Interviewer: What is the target, and where does the binder sit?

Designer: It is a Bacillus response regulator aspartate phosphatase, possibly just one domain. A nanobody covers a mostly helical site that mixes hydrophobic and charged side chains. Every structure and binding effect here is computed rather than measured.

Interviewer: The target sequence is: MGETLRAEELINRGINVSKEIDNKEYLHRFLILEQMNKLSNTNELEKVVIEGIQYFEQNNLLDAVYEYTEKLAIRFHEENNYRKASEYFYQSTVSQKKSMEKGALK

The starting nanobody is: QVQLQESGGGLVQPGGSLRLSCAASGSSFSIPSAGWYRQDPGKGRELVALILGETLATYAGSVKGRFTISRDNAKNTVYLEMSSLKPEDTAVYYCNALVEVGVNNYDGFWGQGTQVTVSS

The predicted pose of the binder on its target:
Amino acid sequence: MGETLRAEELINRGINVSKEIDNKEYLHRFLILEQMNKLSNTNELEKVVIEGIQYFEQNNLLDAVYEYTEKLAIRFHEENNYRKASEYFYQSTVSQKKSMEKGALK
Amino acid sequence: QVQLQESGGGLVQPGGSLRLSCAASGSSFSIPSAGWYRQDPGKGRELVALILGETLATYAGSVKGRFTISRDNAKNTVYLEMSSLKPEDTAVYYCNALVEVGVNNYDGFWGQGTQVTVSS
Repeated sequence: MGETLRAEELINRGINVSKEIDNKEYLHRFLILEQMNKLSNTNELEKVVIEGIQYFEQNNLLDAVYEYTEKLAIRFHEENNYRKASEYFYQSTVSQKKSMEKGALK
Repeated sequence: QVQLQESGGGLVQPGGSLRLSCAASGSSFSIPSAGWYRQDPGKGRELVALILGETLATYAGSVKGRFTISRDNAKNTVYLEMSSLKPEDTAVYYCNALVEVGVNNYDGFWGQGTQVTVSS
């Protein structure tokens, strides 16, 4: 088996399938993954994450909110931007608690 | 190192059923997407089914309504339920997956393949 499988190729497939079936949750998820995989500067990643979070919050996808804010916070922490890292870790923690409270009321 | 291991192939009569499994080992993070491909001798690999996340599945037209892809994130396993099997489904079936191998670090993997033979 002499083939290689690249994350970029699989991520692009996820984006294209999400568009074809008009699934905005996964479109946002794979657009965020695309930025993370390209090692884009953190401000570009932040823009895409903010757009995704707006969709996720409007659609009560709180697990996605805390997952991607946590990932964004880690990226800012790696760049020594501790103020933004702290803000996004806080947002992630709040979203995670909301998600757990909602699950517990079920 | 992440490895994908397929199982569940074999010889089955037309109209029969099989369940393929693809277990990911070495992963402690997520699998944003996974899929099944098949390959006839002398041809390229054909996408059979793709699952995004846990539930969003898509299928090649030739298997729609007969095959179902699913996953169990607790076991890091992806499944292909195959029913109403036909001789033309005979192929080596490969799983692939996009795997988070570290925080914000992604890579793609293939399994080694499992043979499915549909013959009377």

Numbering runs sequentially along each chain, with no antibody scheme. What does the first round, Gly53→Leu in CDR2, do?

Designer: It is predicted to weaken binding greatly. Glycine only grazes the target's Tyr26, and with leucine the nanobody has no reliable placement. There may be too little room for a large side chain.

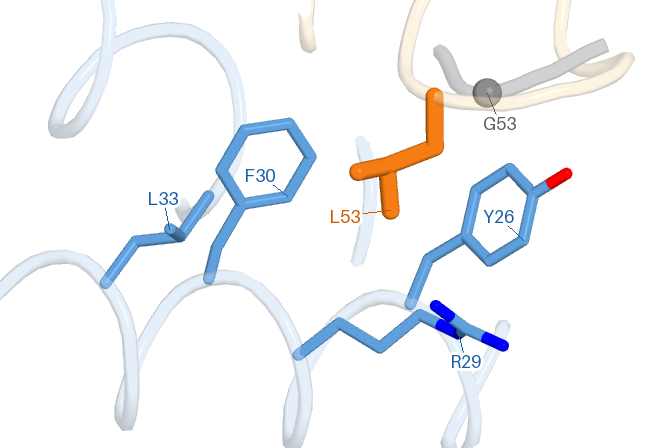
Gly53→Leu near target Tyr26 and Phe30, with the old side chain gray, the new one orange and target residues blue. Only one of the repeated predictions is pictured each time, with dashes for its possible hydrogen bonds; the discussion ignores those that don't recur across predictions.

Interviewer: What about Leu56→Met + Leu98→Pro + Tyr106→Arg + Phe109→Trp?

Designer: That ranks far worse, with no dependable structure. Originally, Leu56 in CDR2 rests on target Ile21, Asn23 and Tyr26. In CDR3, Leu98 covers target Ala7, Leu10 and Ile11, Tyr106 meets target Leu33, and Phe109 has no steady partner. Hydrophobic packing probably suffers, but no single change can be blamed.

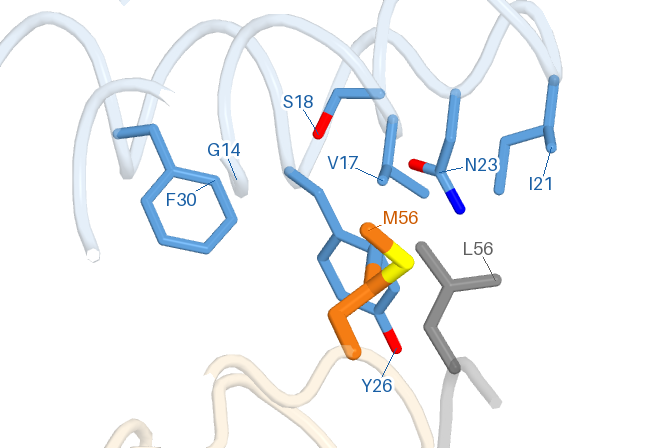
Leu56→Met near target Ile21, Asn23 and Tyr26.

Interviewer: And Ser33→Asn + Asn96→Leu + Asn104→Gly + Phe109→Met?

Designer: Predicted binding weakens sharply, and the placement becomes uncertain. Ser33 in CDR1 originally touches target Phe30, while Asn96 in CDR3 brushes target Leu5, Leu10 and Arg13. Asn104 hydrogen-bonds to the backbone of target Lys71, so removing its side chain is one possible cost.

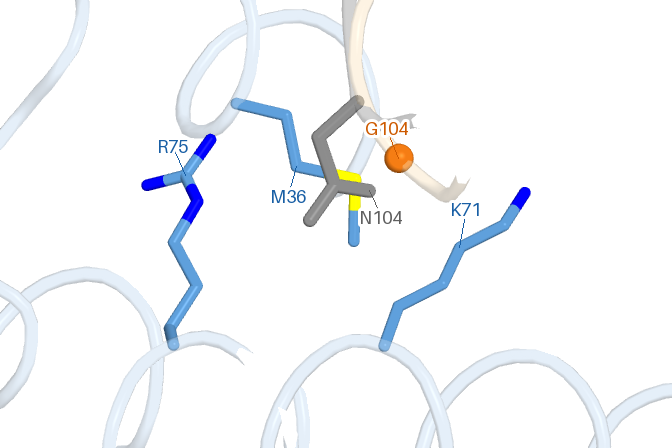
Asn104→Gly near target Met36, Lys71 and Arg75.

Interviewer: How does Leu52→Ile in CDR2 fare?

Designer: It ranks far worse. Both isomers lie against target Gly14, Val17, Tyr26 and Phe30, so the contacts don't explain the drop. Branching closer to the backbone may fit poorly here.

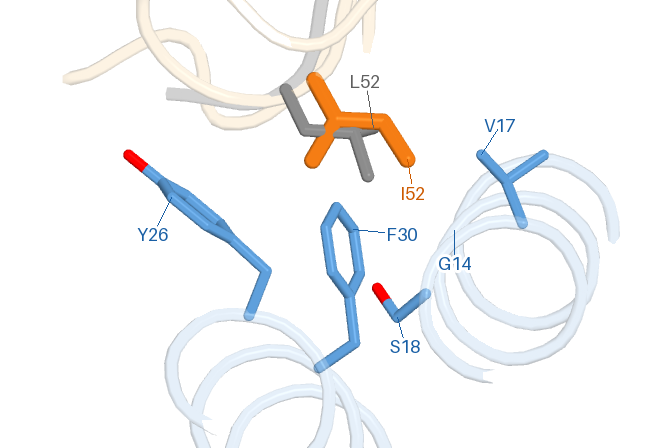
Leu52→Ile among target Gly14, Val17, Tyr26 and Phe30.

Interviewer: What happens with Pro32→Ile + Leu52→Ile + Gly53→Ala + Leu56→Phe?

Designer: The set is predicted to weaken binding greatly. Positions 32 and 53 keep their partners, but Ile52 loses target Gly14 and Val17, and Phe56 retains only target Tyr26. Packing against target Arg13 and Ile74 also goes, as does Asn104's hydrogen bond. Added hydrophobic bulk seems no substitute for fit.

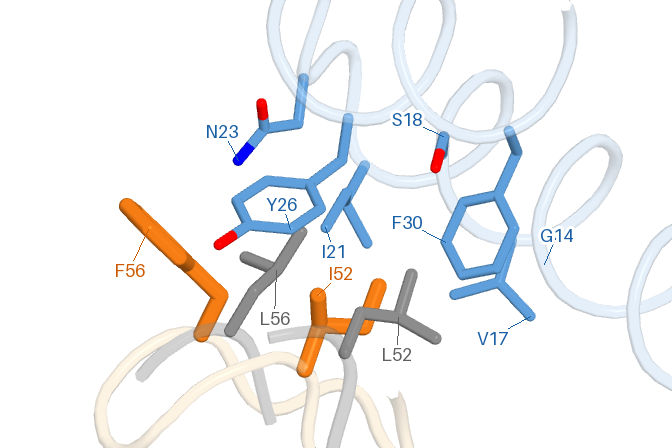
Leu52→Ile + Leu56→Phe near target Val17, Ile21, Tyr26 and Phe30.

Interviewer: And Thr58→Met, also in CDR2?

Designer: It ranks far worse. Threonine sits against target Val17, whereas methionine yields no trustworthy arrangement. The longer chain may crowd the helix.

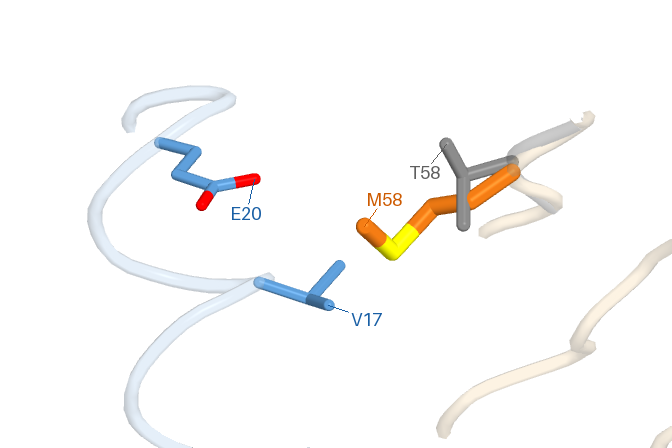
Thr58→Met overlaid on the earlier pose, near target Val17 and Glu20.

Interviewer: What does Gly53→Ser do?

Designer: It ranks worse. Serine makes fuller contact with target Tyr26, but the binder's Leu50 loses target Arg13. Together with the larger penalty for leucine, this suggests that position 53 needs glycine's small size or backbone freedom.

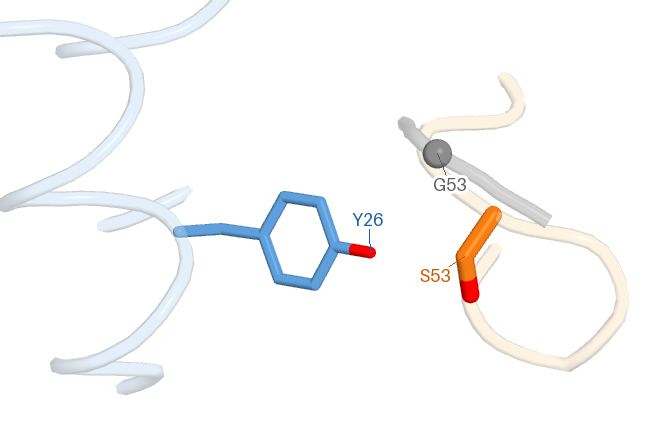
Gly53→Ser beside target Tyr26.

Interviewer: How about Leu52→Tyr + Leu98→Pro + Asn104→Ser + Tyr106→Thr?

Designer: Modelled binding is much weaker, with no reliable complex. The changes affect contacts with target Phe30, Leu10, Lys71 and Leu33 at once. Proline might also distort CDR3, though its effect isn't isolated.

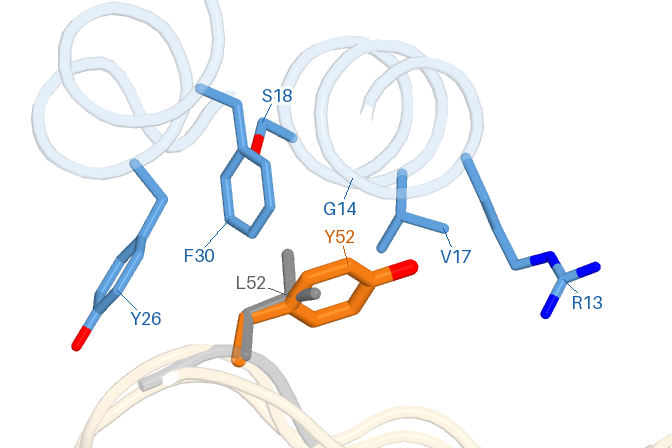
Leu52→Tyr overlaid on the earlier pose, near target Val17, Tyr26 and Phe30.

Interviewer: And Leu98→Asp alone?

Designer: That ranks far worse and leaves the placement unresolved. Leucine's target partners, Ala7, Leu10 and Ile11, are all nonpolar. Burying a carboxylate there would probably strip away its water with nothing to compensate.

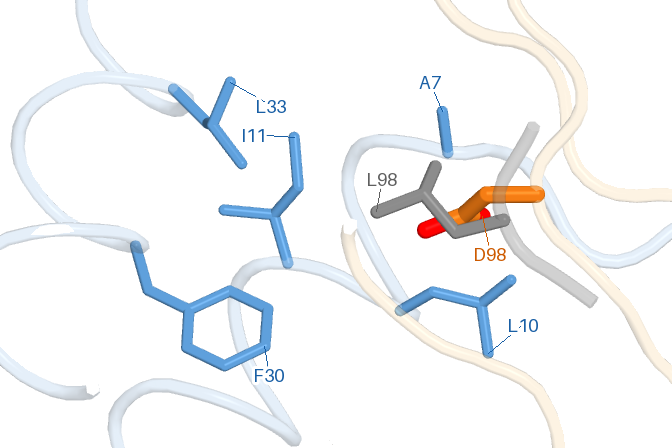
Leu98→Asp near target Ala7, Leu10 and Ile11.

Interviewer: What comes of Pro32→Tyr in CDR1?

Designer: It is predicted to weaken binding greatly. Tyrosine keeps proline's contacts with target Phe30 and Leu33 and adds a hydrogen bond to target Tyr68. However, Leu50 loses target Arg13, and Asn104 loses its bond to target Lys71. The ring may gain locally while displacing the rest of the binder.

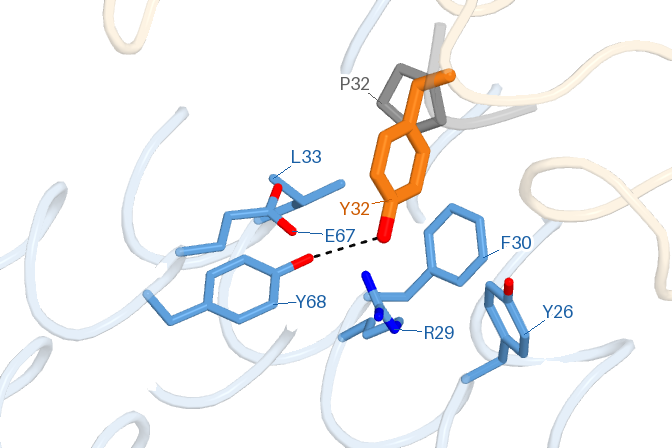
Pro32→Tyr near target Phe30, Leu33 and Tyr68.

Interviewer: And Pro32→Tyr + Thr58→Trp + Asn96→Tyr + Tyr106→Asp?

Designer: This round ranks far worse, giving no credible placement. Three compact residues become aromatic, and a charge replaces the ring against target Leu33. Crowding and lost packing are both plausible.

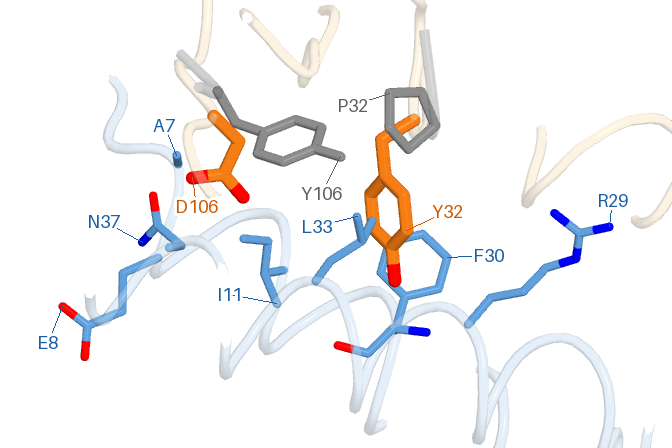
Tyr106→Asp + Pro32→Tyr overlaid on the earlier pose, near target Ala7, Phe30 and Leu33.

Interviewer: What about Leu50→Pro in CDR2?

Designer: It is predicted to strengthen binding, and the variant becomes the working design. Proline keeps leucine's contacts with target Arg13 and Val17. Nearby, the binder's Ser33 and Ala34 backbone gain hydrogen bonds to that arginine, and Leu52 reaches target Ser18. The compact ring may let its neighbours settle closer.

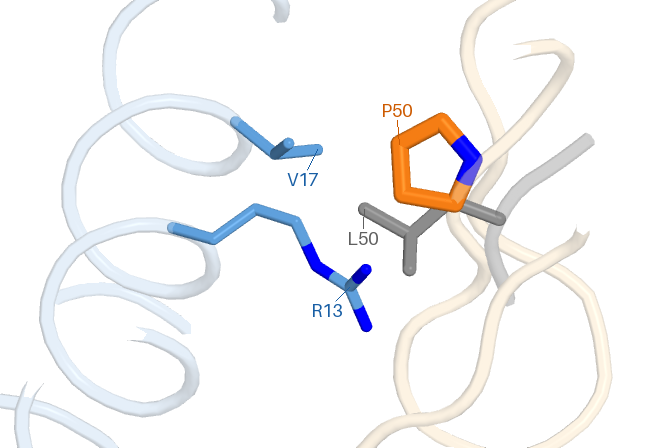
Leu50→Pro beside target Arg13 and Val17.

Interviewer: From there, how does Ser33→Thr + Pro50→Leu + Leu52→Phe + Leu56→Ile do?

Designer: It ranks better and becomes the working design, with leucine restored at 50. Phe52 keeps the same target partners, Gly14, Val17, Ser18, Tyr26 and Phe30. Thr33 stays on target Phe30, and Ile56 keeps target Tyr26 but loses Ile21. Both new bonds to target Arg13 disappear, as do Pro32's contact with target Phe30 and Thr58's with target Glu20.

The contacts alone don't explain the gain. Phenylalanine may fill the space over the glycine and meet the aromatic pair more fully, but the credit belongs to the whole set.

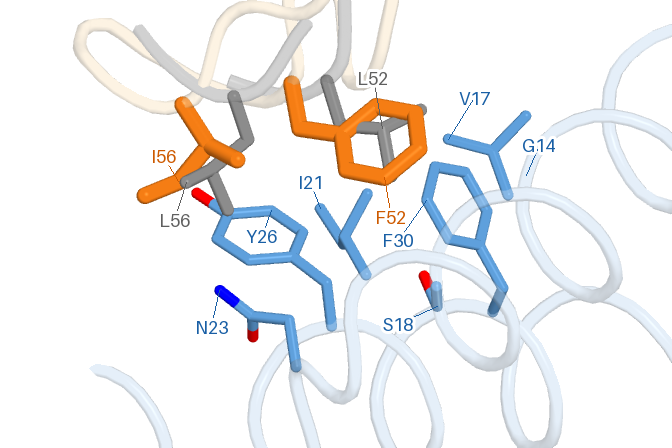
Leu52→Phe + Leu56→Ile near target Gly14, Ile21, Tyr26 and Phe30.

Interviewer: What does Gly108→Val in CDR3 do?

Designer: Predicted binding weakens sharply. Glycine makes a backbone-to-backbone hydrogen bond with target Leu5, while valine instead leans on target Arg6, Ala7 and Leu10. Some contacts appear elsewhere, but Thr33 loses target Phe30, and Leu50 loses target Arg13 and Val17. The added side chain may tilt the nanobody.

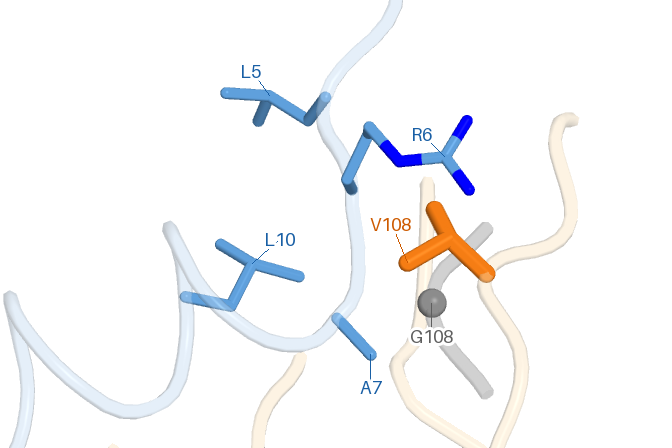
Gly108→Val near target Leu5, Arg6, Ala7 and Leu10.

Interviewer: And Tyr106→Trp?

Designer: It ranks far worse than the working design. Here tyrosine both touches target Leu33 and hydrogen-bonds to target Lys71. Tryptophan keeps the packing and adds target Met36, but the bond goes, and Leu98 loses target Ile11. Tyrosine's hydroxyl and smaller ring may both matter.

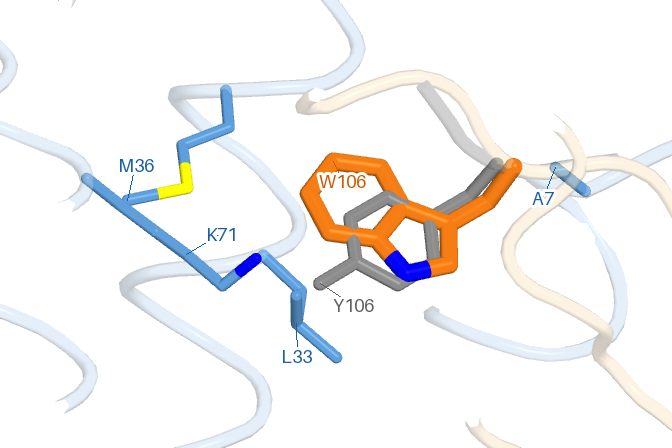
Tyr106→Trp near target Leu33, Met36 and Lys71.

Interviewer: How about Thr33→Asn + Phe52→Val + Ile56→Asn + Asn104→His?

Designer: The combination is predicted to weaken binding greatly, and no dependable structure emerges. Smaller or more polar residues replace those covering target Tyr26 and Phe30, and histidine may not reproduce the bond to target Lys71. These effects can't be separated.

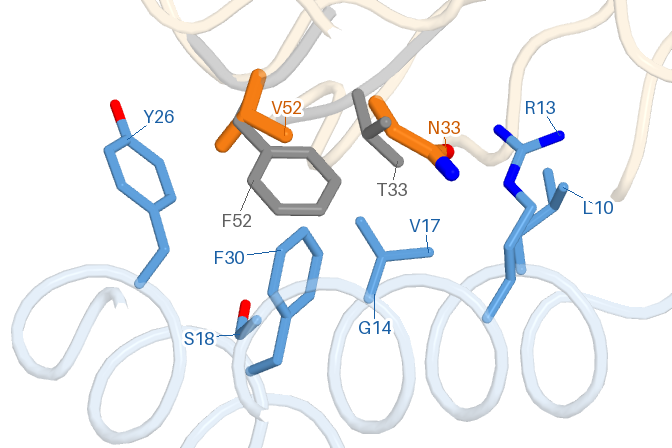
Phe52→Val + Thr33→Asn overlaid on the earlier pose, near target Val17, Tyr26 and Phe30.

Interviewer: Which design is best overall?

Designer: The one carrying Ser33→Thr + Leu52→Phe + Leu56→Ile. It ranks better than the start, and its interface is confidently predicted.

Its sequence is: QVQLQESGGGLVQPGGSLRLSCAASGSSFSIPTAGWYRQDPGKGRELVALIFGETIATYAGSVKGRFTISRDNAKNTVYLEMSSLKPEDTAVYYCNALVEVGVNNYDGFWGQGTQVTVSS

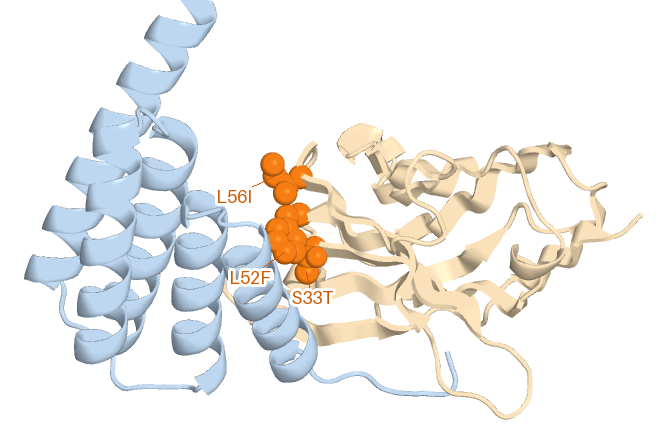
The final complex, with the target pale blue, the binder pale orange and side chains that differ from the start as orange spheres.

Interviewer: So what does this target want from a binder?

Designer: The predictions favor closely fitted hydrophobic packing in two areas. The binder's Phe52, with Thr33, Leu50 and Ile56, covers the patch around target Val17, Tyr26 and Phe30. The binder's Leu98 covers target Ala7, Leu10 and Ile11.

Polar contacts complete the modelled interface. The binder's Tyr37 and Asn96 hydrogen-bond to target Arg13, its Arg45 pairs with target Glu3, and its Glu100, Asn104 and Tyr106 engage target Lys71. Of these, only Tyr106 is varied alone.

The predictions also favor glycine at binder positions 53 and 108, compact proline at 32 and threonine at 58. They argue against aspartate at 98, isoleucine at 52, tryptophan at 106, and bulk that gains a local contact while unsettling the surrounding fit.